The target is a DUF4296 domain-containing protein from Aureivirga.

Target sequence: MKKVFYIFIAFLIFTSCKESNTIYKKPSNLISKKKMVDLVVDIQLAQGAYSAKNKNKQRKIDYMPLVYEKYQIDSSDFASSMEYYISTIDDYSDIIFEAESRLEKLREEIDKKRTFEISEEKAQKEMKRKQDSIKAVKNKK

Starting nanobody binder, numbered sequentially rather than by an antibody scheme: QVQLVESGGGLVQVGGSLRLSCVVSGSIPSLGIMGWYRQAPGKRREMVADINTGGSTKYAGSVKGRFTISRDNAKKTSYLQMNNVKPEDTGVYYCRLLLFRPYWGQGTQVTVSS

Computed backbone of the complex, before any changes:
């Protein structure tokens, strides 16, 4: 039992040893990991919007300029920073996992809000029917 | 939404040459690290070549000096020039783009004969 435990712990220590694999040059204006998470979330939302219709029934609108304006960066800044993090495997994984987690939570919140709005619309229609029925009964002799 | 489409595969004689192309379509903020991978029957998919946004390349030892990867960012295209091909180069070649996740093409067959 303890020998198996030590072998398992030794395996975990070995797998947690991070190799420095920074074969790419660190850019002078490196976007922080924290800001990169925010940026990846917004970029993926902009990609989703590309195939969706906007309020003017238009499709295939490139919303990426709005993301770049919001963060005061250009595509080169994003590309060089992302490429650097990709070369540092653990940082890349951290950024992508956190961004995916936030996107999933946003999906859940939107779905709950939509379900609630549909339920409220149904409740308002039913209340209006009851009020109209009550008014109709009161108007009878 | 992001699609990678390979072309240029086919039959090629030992010692011959073949050029593969991969076109990226759809909305993507960067082409990221583009690459070519291959899979022979019964074997794992393996890296052949990678190229970063600045043009720096990395090759598998088995293809170094024979294959050349390049990219044209304006055309959203990567290329794999295969020279002096060997029977061991036979397989399905996949274009890959690595940014938020790996994006893969459908693959194109390369068969090296006699």
């Amino acid at each position: 039992m303890k020998k198996v435990f030590y072998i398992f712990i030794a395996f975990l220590i070995f797998t947690s040893c991070k190799e420095s694999n920074t074969i790419y040059k660190k850019p002078s204006n490196l976007i922080s990991k924290k800001k990169m998470v925010d940026l990846v979330v917004d970029i993926q939302l902009a990609q989703g919007a590309y195939s969706a219709k906007n309020k003017n029934k238009q499709r295939k609108i490139d919303y990426m300029p709005l993301v770049y304006e919001k963060y005061q960066i250009d595509s080169s800044d994003f590309a060089s920073s992302m490429e650097y993090y990709i070369s540092t495997i653990d940082d890349y994984s951290d950024i992508i996992f956190e961004a995916e987690s936030r996107l999933e939570k946003l999906r859940e919140e939107i779905d709950k809000k939509r379900t609630f709005e549909i339920s409220e619309e149904k409740a308002q229609k039913e209340m209006k029917r009851k009020q109209d029925s009550i008014k109709a009964v009161k108007n009878k002799k | 939404q992001v699609q990678l489409v390979e072309s240029g595969g086919g039959l090629v004689q030992v010692g011959g040459s073949l050029r593969l192309s991969c076109v990226v379509s759809g909305s993507i903020p960067s082409l990221g690290i583009m690459g070519w991978y291959r899979q022979a029957p019964g074997k794992r998919r393996e890296m052949v070549a990678d190229i970063n946004t600045g043009g720096s390349t990395k090759y598998a030892g088995s293809v170094k000096g024979r294959f050349t990867i390049s990219r044209d960012n304006a055309k959203k295209t990567s290329y794999l020039q295969m020279n002096n091909v060997k029977p061991e180069d036979t397989g399905v070649y996949y274009c890959r783009l690595l940014l938020f996740r790996p994006y893969w093409g459908q693959g194109t067959q390369v068969t090296v004969s006699s």

All structures and binding outcomes here are computed predictions, not measurements.

## Variant 1: positions 100 and 103

Tyrosine in place of Phe100 and glycine in place of Tyr103 in the binder are predicted to weaken binding greatly. In the starting design, our first reference, Phe100 in CDR3 lies against target Val40, Ile43, Gln44 and Phe78, and its backbone hydrogen-bonds to target Tyr92. Binder Tyr103 has no stable contact. The variant yields no reliable pose. A hydroxyl may be costly to bury in this largely hydrophobic patch, or glycine may loosen the loop.

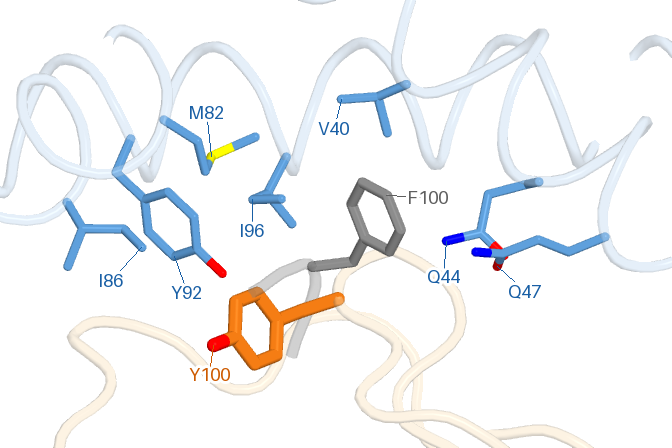
Tyrosine (orange) in place of binder Phe100 (gray), with target residues in blue, including Val40, Gln44 and Tyr92. Here and below, any dashes link polar atoms that lie close in one sampled model; a bond that most other predictions lack is treated as absent in the text.

## Variant 2: positions 29 and 52

The variant with tryptophan in place of Pro29 and lysine in place of Asn52 is dropped: its predicted binding is far worse. In the reference, Pro29 in CDR1 touches target Ile43 and Phe78, while Asn52 in CDR2 meets target Tyr24 and Glu83. Both replacements are larger, so crowding could explain why no dependable complex emerges, even with a target glutamate near the new lysine.

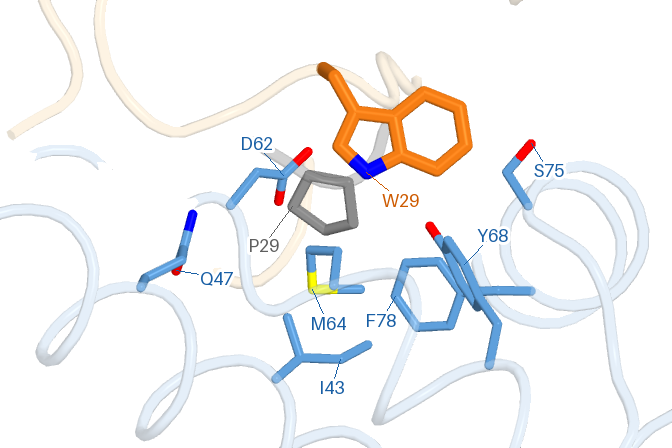
Tryptophan in place of binder Pro29, overlaid on the reference pose, with target Ile43, Met64, Tyr68 and Phe78.

## Variant 3: positions 52 and 98

According to the prediction, the variant with aspartate in place of Asn52 and alanine in place of Leu98 binds far worse than the reference. It cannot be placed confidently. Aspartate would put a negative charge beside target Glu83, and alanine would shorten the CDR3 side chain resting on target Ile86. Repulsion and lost packing are both plausible causes.

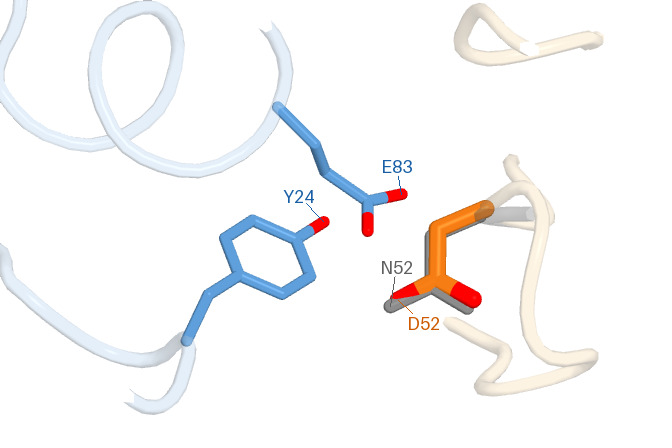
Aspartate in place of binder Asn52, overlaid on the reference pose, with target Tyr24 and Glu83.

## Variant 4: position 103

Phenylalanine in place of Tyr103 in the binder strengthens predicted binding, and this variant becomes the reference. Neither ring contacts the target steadily. The gains appear in CDR1: Ser27 hydrogen-bonds to target Asp62, the Pro29 backbone bonds to target Ser75, and Ser30 meets target Ala79. Removing the hydroxyl apparently acts indirectly, by a route the contacts do not reveal.

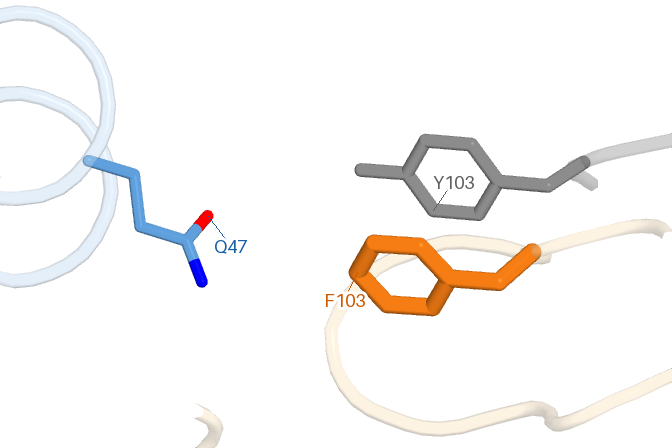
Phenylalanine in place of binder Tyr103, with target Gln47.

## Variant 5: positions 29 and 56

The variant with alanine in place of Pro29 and aspartate in place of Ser56 is a keeper: it is predicted to bind better, and both substitutions join the reference. Pro29 touches target Ile43, Met64, Tyr68 and Phe78, whereas Ala29 has no lasting contact. Position 56 in CDR2 has none before or after.

The binder shifts, giving up the contacts with target Asp62, Ser75 and Ala79. In exchange, Ile28 reaches target Gln47, Leu31 reaches target Phe78, and the Phe100 backbone recovers its hydrogen bond to target Tyr92. Removing the rigid proline may let CDR1 settle differently, though the aspartate could also contribute.

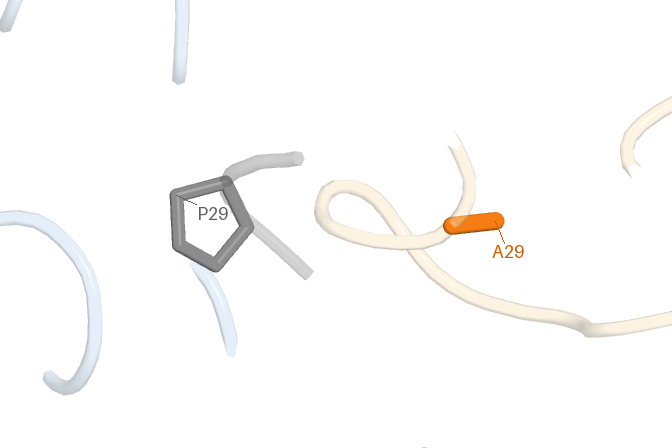
Alanine in place of binder Pro29, with the previous binder overlaid on the new pose and no target residue near enough to draw.

## Variant 6: position 27

According to the prediction, the variant with tyrosine in place of Ser27 binds about as well as the reference, which is retained. Serine hydrogen-bonds to target Gln47; tyrosine instead lies against target Tyr50 and Asp62, while binder Leu31 adds contact with target Ser75. Trading a hydrogen bond for packing seems to come out even.

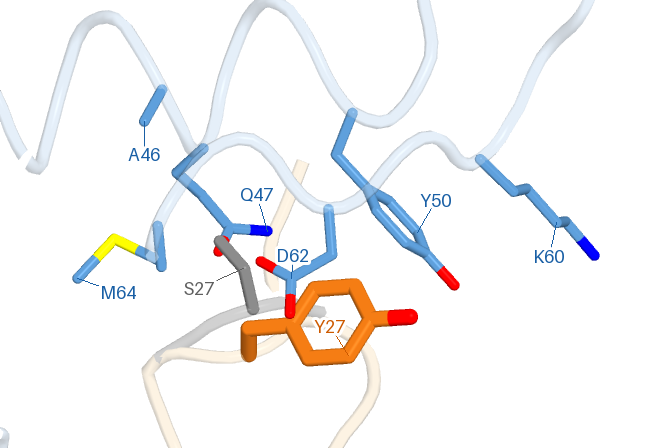
Tyrosine in place of binder Ser27, with target Gln47, Tyr50 and Asp62.

## Variant 7: positions 32 and 98

Alanine in place of Gly32 and asparagine in place of Leu98 in the binder sharply weaken modelled binding. No trustworthy pose remains. Asparagine offers a polar amide where leucine gives target Ile86 a hydrophobic partner. Gly32 in CDR1 has no regular target contact, but glycine permits backbone angles that alanine resists, so either substitution could be responsible.

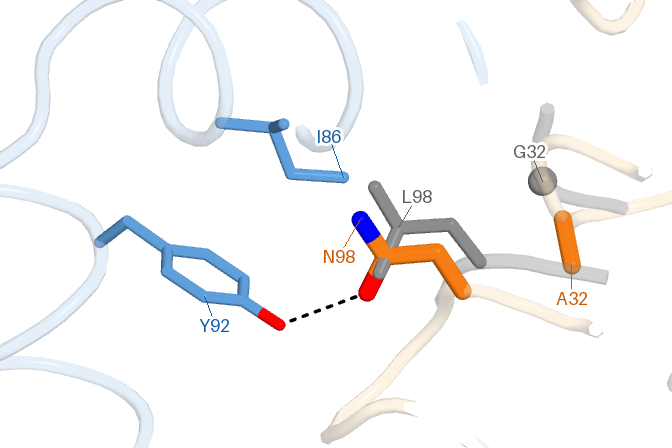
Asparagine in place of binder Leu98 and alanine in place of Gly32, with target Ile86 and Tyr92.

## Variant 8: positions 31 and 33

The variant with alanine in place of Leu31 and phenylalanine in place of Ile33 is discarded, as it is expected to bind far worse. In the reference CDR1, Leu31 covers target Phe78 and Ile33 fits against target Tyr24, Glu83 and Ile86. The variant finds no convincing placement. Alanine may leave a gap, while the broad aromatic ring may not fit where isoleucine does.

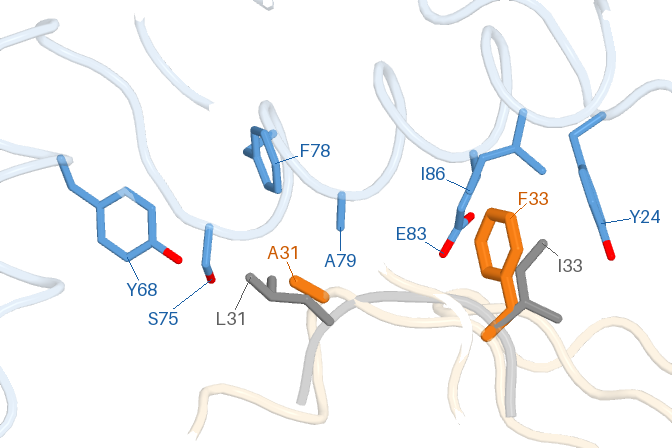
Phenylalanine in place of binder Ile33 and alanine in place of Leu31, overlaid on the reference pose, with target Tyr24, Phe78, Glu83 and Ile86.

## Variant 9: positions 34 and 54

According to the prediction, the variant with leucine in place of Met34 and glutamine in place of Gly54 binds better than the reference. Both substitutions carry forward. Neither residue at position 34 in CDR1 engages the target steadily. In CDR2, Gln54 just grazes target Ser80 and Glu83, where glycine has no consistent contact. This polar addition may help, or leucine may improve the binder's internal packing; such light contacts cannot settle the cause.

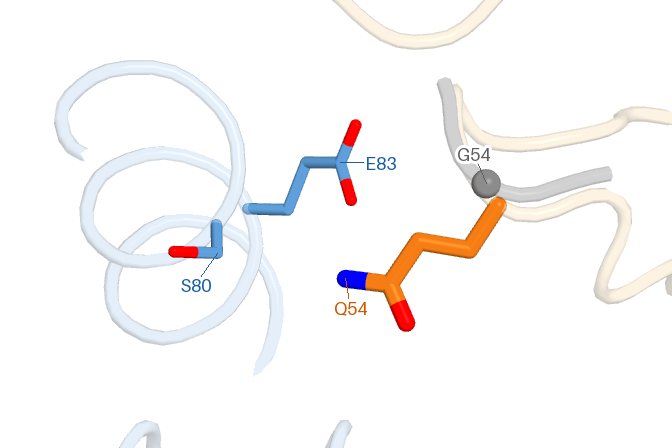
Glutamine in place of binder Gly54, with target Ser80 and Glu83.

## Variant 10: positions 27 and 58

Alanine in place of Ser27 and arginine in place of Lys58 in the binder leave predicted binding essentially as it is, so the reference stands. Ser27 now only brushes target Gln47, Tyr50, Asp62 and Met64; alanine settles against that tyrosine. Lys58 in CDR2 lies along target Thr22 and Tyr24 and hydrogen-bonds to the threonine's backbone, while arginine keeps only the packing against that threonine. The changes may be individually small, or may offset each other.

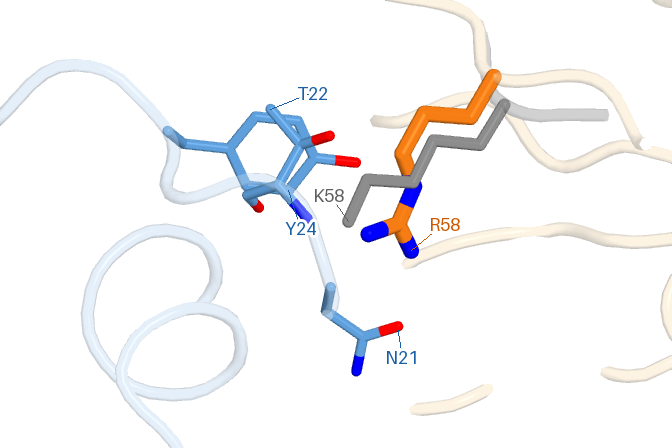
Arginine in place of binder Lys58, with target Asn21, Thr22 and Tyr24.

## Variant 11: positions 28 and 52

The variant with proline in place of Ile28 and threonine in place of Asn52 is dropped: computed binding is much worse. Locally, little seems lost. Pro28 keeps target Gln47 and adds Met64, and Thr52 still meets target Tyr24 and Glu83. However, the binder moves, separating Leu31 from target Phe78 and Lys58 from target Thr22. The cost may lie in those more distant losses.

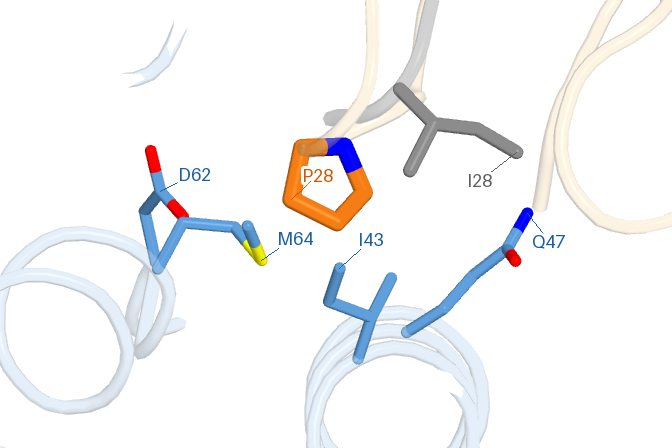
Proline in place of binder Ile28, with target Ile43, Gln47, Asp62 and Met64.

## Variant 12: positions 31 and 52

According to the prediction, the variant with phenylalanine in place of Leu31 and serine in place of Asn52 binds worse than the reference. Phe31 extends beyond target Phe78 to Ser75 and Ala79, and binder Leu99 gains target Met82. The shorter Ser52 keeps target Tyr24 but loses Glu83. That loss may outweigh the added packing, or the ring may fit poorly despite touching more.

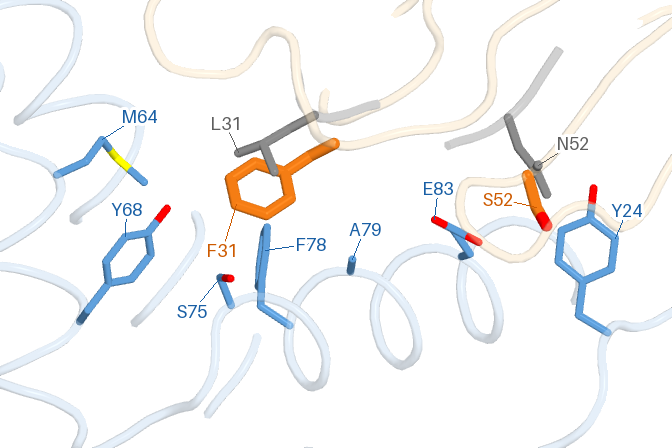
Phenylalanine in place of binder Leu31 and serine in place of Asn52, with target Tyr24, Ser75, Phe78, Ala79 and Glu83.

## Variant 13: positions 52 and 98

Tyrosine in place of Asn52 and isoleucine in place of Leu98 in the binder are expected to weaken binding severely. Ile98 still touches target Ile86. Tyr52 keeps target Glu83, but both it and binder Ile33 lose target Tyr24, and binder Lys58 loses its hydrogen bond to target Thr22. The clustered losses suggest that the bulky ring disturbs this region, although isoleucine's different branching may matter too.

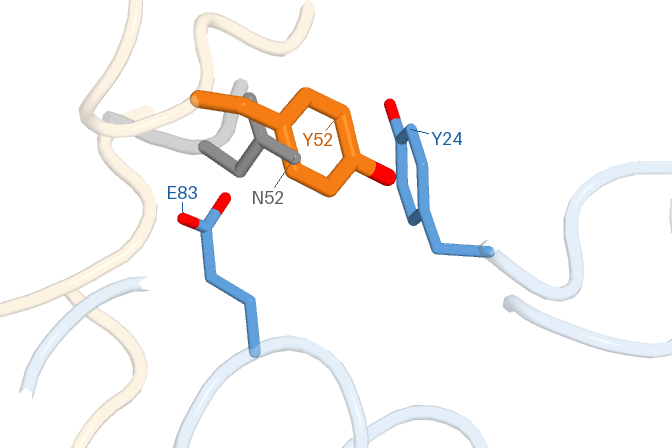
Tyrosine in place of binder Asn52, with target Tyr24 and Glu83.

## Variant 14: positions 27 and 98

The variant with arginine in place of Ser27 and alanine in place of Leu98 is set aside, with far weaker predicted binding. Arginine replaces serine's glancing contacts with packing against target Tyr50 and a salt bridge to target Asp62. Ala98 still reaches target Ile86, while binder Lys58 stops packing against target Thr22. Alanine offers much less hydrophobic surface than leucine and also appears in variant 3, making it the likelier cause, though it is never tested alone.

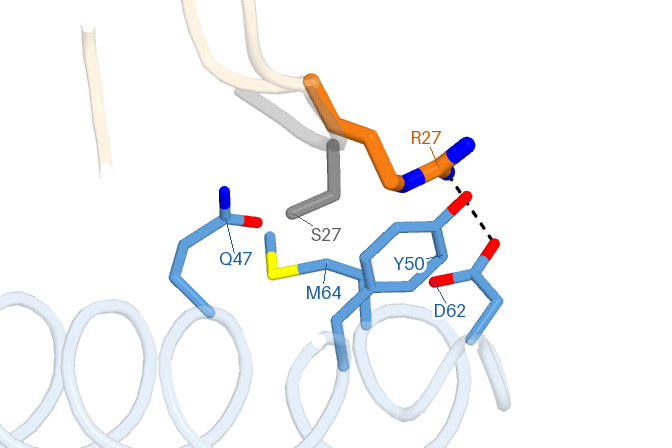
Arginine in place of binder Ser27, with target Gln47, Tyr50, Asp62 and Met64.

## Variant 15: positions 31 and 52

According to the prediction, the variant with glutamine in place of Leu31 and leucine in place of Asn52 binds less well than the reference. Gln31 exchanges packing against target Phe78 for a hydrogen bond to target Tyr68. Leu52 retains target Tyr24 and Glu83. Elsewhere in the binder, Leu99 gains target Met82 and Lys58 loses its bond to target Thr22. Polarity may be mismatched twice, with an amide near an aromatic patch and a hydrocarbon beside a carboxylate.

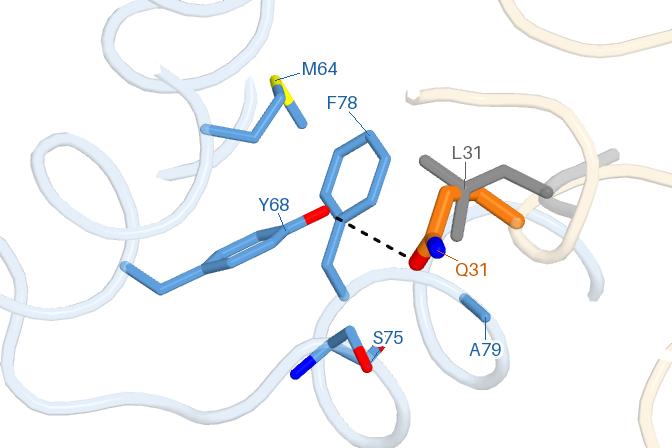
Glutamine in place of binder Leu31, with target Tyr68, Ser75 and Phe78.

## Variant 16: positions 33 and 99

Methionine in place of Ile33 and isoleucine in place of Leu99 in the binder weaken computed binding. Met33 keeps target Tyr24 and Ile86 and adds Glu83, while binder Ile28 and Leu31 gain target Met64 and Ser75, respectively. In CDR3, Ile99 touches target Phe78 but lacks leucine's backbone hydrogen bond to target Tyr92. The bond from binder Lys58 to target Thr22 also goes. The extra packing apparently fails to repay the lost hydrogen bonds.

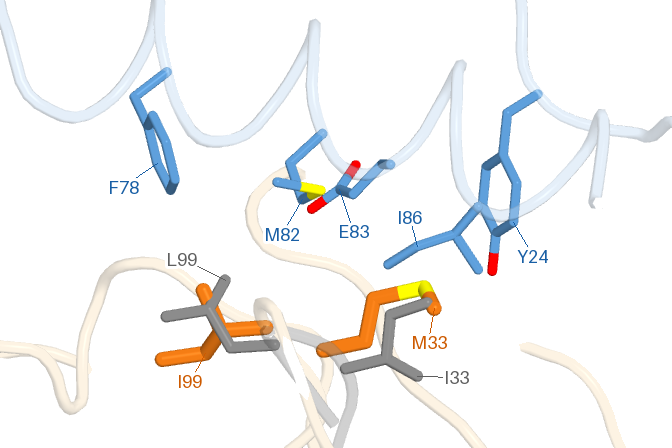
Isoleucine in place of binder Leu99 and methionine in place of Ile33, with target Tyr24, Phe78, Glu83 and Ile86.

## Variant 17: positions 52 and 58

The variant with aspartate in place of Asn52 and asparagine in place of Lys58 is rejected: its modelled binding is far worse, with no credible pose. Asparagine is probably too short to reproduce lysine's contacts with target Thr22 and Tyr24. Together, the substitutions also make CDR2 more negative near target Glu83, consistent with the repulsion suggested for variant 3.

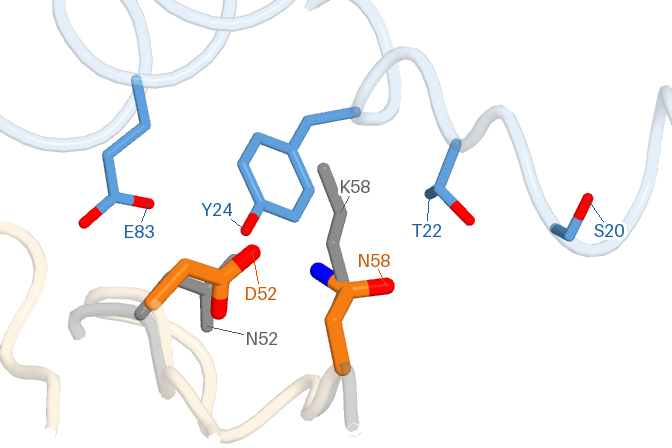
Aspartate in place of binder Asn52 and asparagine in place of Lys58, overlaid on the reference pose, with target Thr22, Tyr24 and Glu83.

## Variant 18: position 28

According to the prediction, the variant with serine in place of Ile28 binds far worse than the reference. Ile28 rests against target Gln47, and with serine the complex has no well-defined arrangement. Here the effect belongs to a single substitution. Isoleucine's nonpolar bulk probably covers the glutamine's carbon chain or supports the shape of CDR1 in a way that small, polar serine cannot.

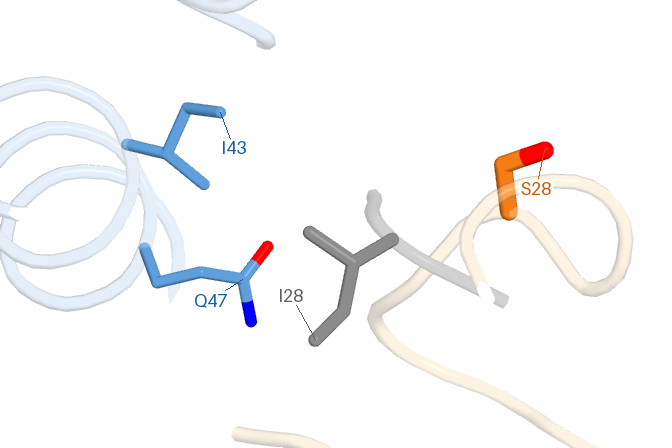
Serine in place of binder Ile28, overlaid on the reference pose, with target Ile43 and Gln47.

## The resulting design and the target's preferences

The best design is variant 9, which carries Ala29, Leu34, Gln54, Asp56 and Phe103. It is predicted to bind far better than the starting design, with moderate confidence in the modelled interface.

Final sequence: QVQLVESGGGLVQVGGSLRLSCVVSGSIASLGILGWYRQAPGKRREMVADINTQGDTKYAGSVKGRFTISRDNAKKTSYLQMNNVKPEDTGVYYCRLLLFRPFWGQGTQVTVSS

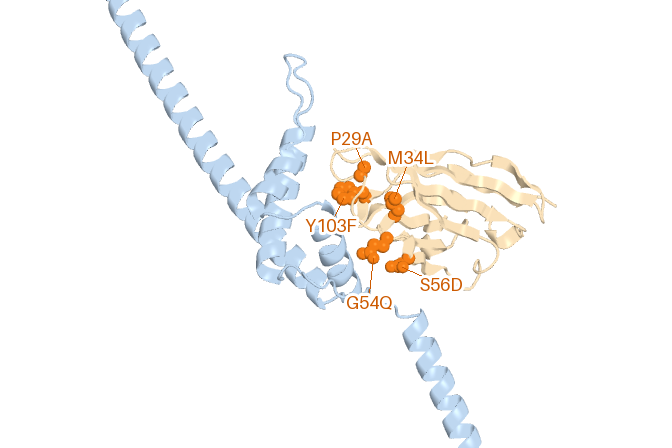
The final complex, with the target pale blue, the binder pale orange and side chains that differ from the start as orange spheres.

The predictions favor closely fitted hydrophobic side chains in CDR1 and CDR3: Ile28 on target Gln47, Leu31 on target Phe78, Ile33 on target Tyr24 and Ile86, Leu98 on target Ile86, and Phe100 on target Val40, Ile43 and Gln44. Backbone hydrogen bonds link binder Leu99 to target Tyr92 and binder Gln1 to target Ser51.

In CDR2 they favor polar residues: neutral Asn52 beside target Tyr24 and Glu83, Thr53 hydrogen-bonding to that glutamate, and a long, positive side chain at position 58 reaching target Thr22. Binder position 27 tolerates some variety, and improvements can come from residues with little or no direct contact.

The predictions argue against shrinking binder Ile28 to serine, adding negative charge at position 52, or trading the hydrogen bonds to target Thr22 and Tyr92 for more packing. Every variant that replaces binder Leu31, Ile33, Asn52 or Leu98 fares worse, though always with a second substitution, so these residues are the safer choices even though their individual contributions remain uncertain.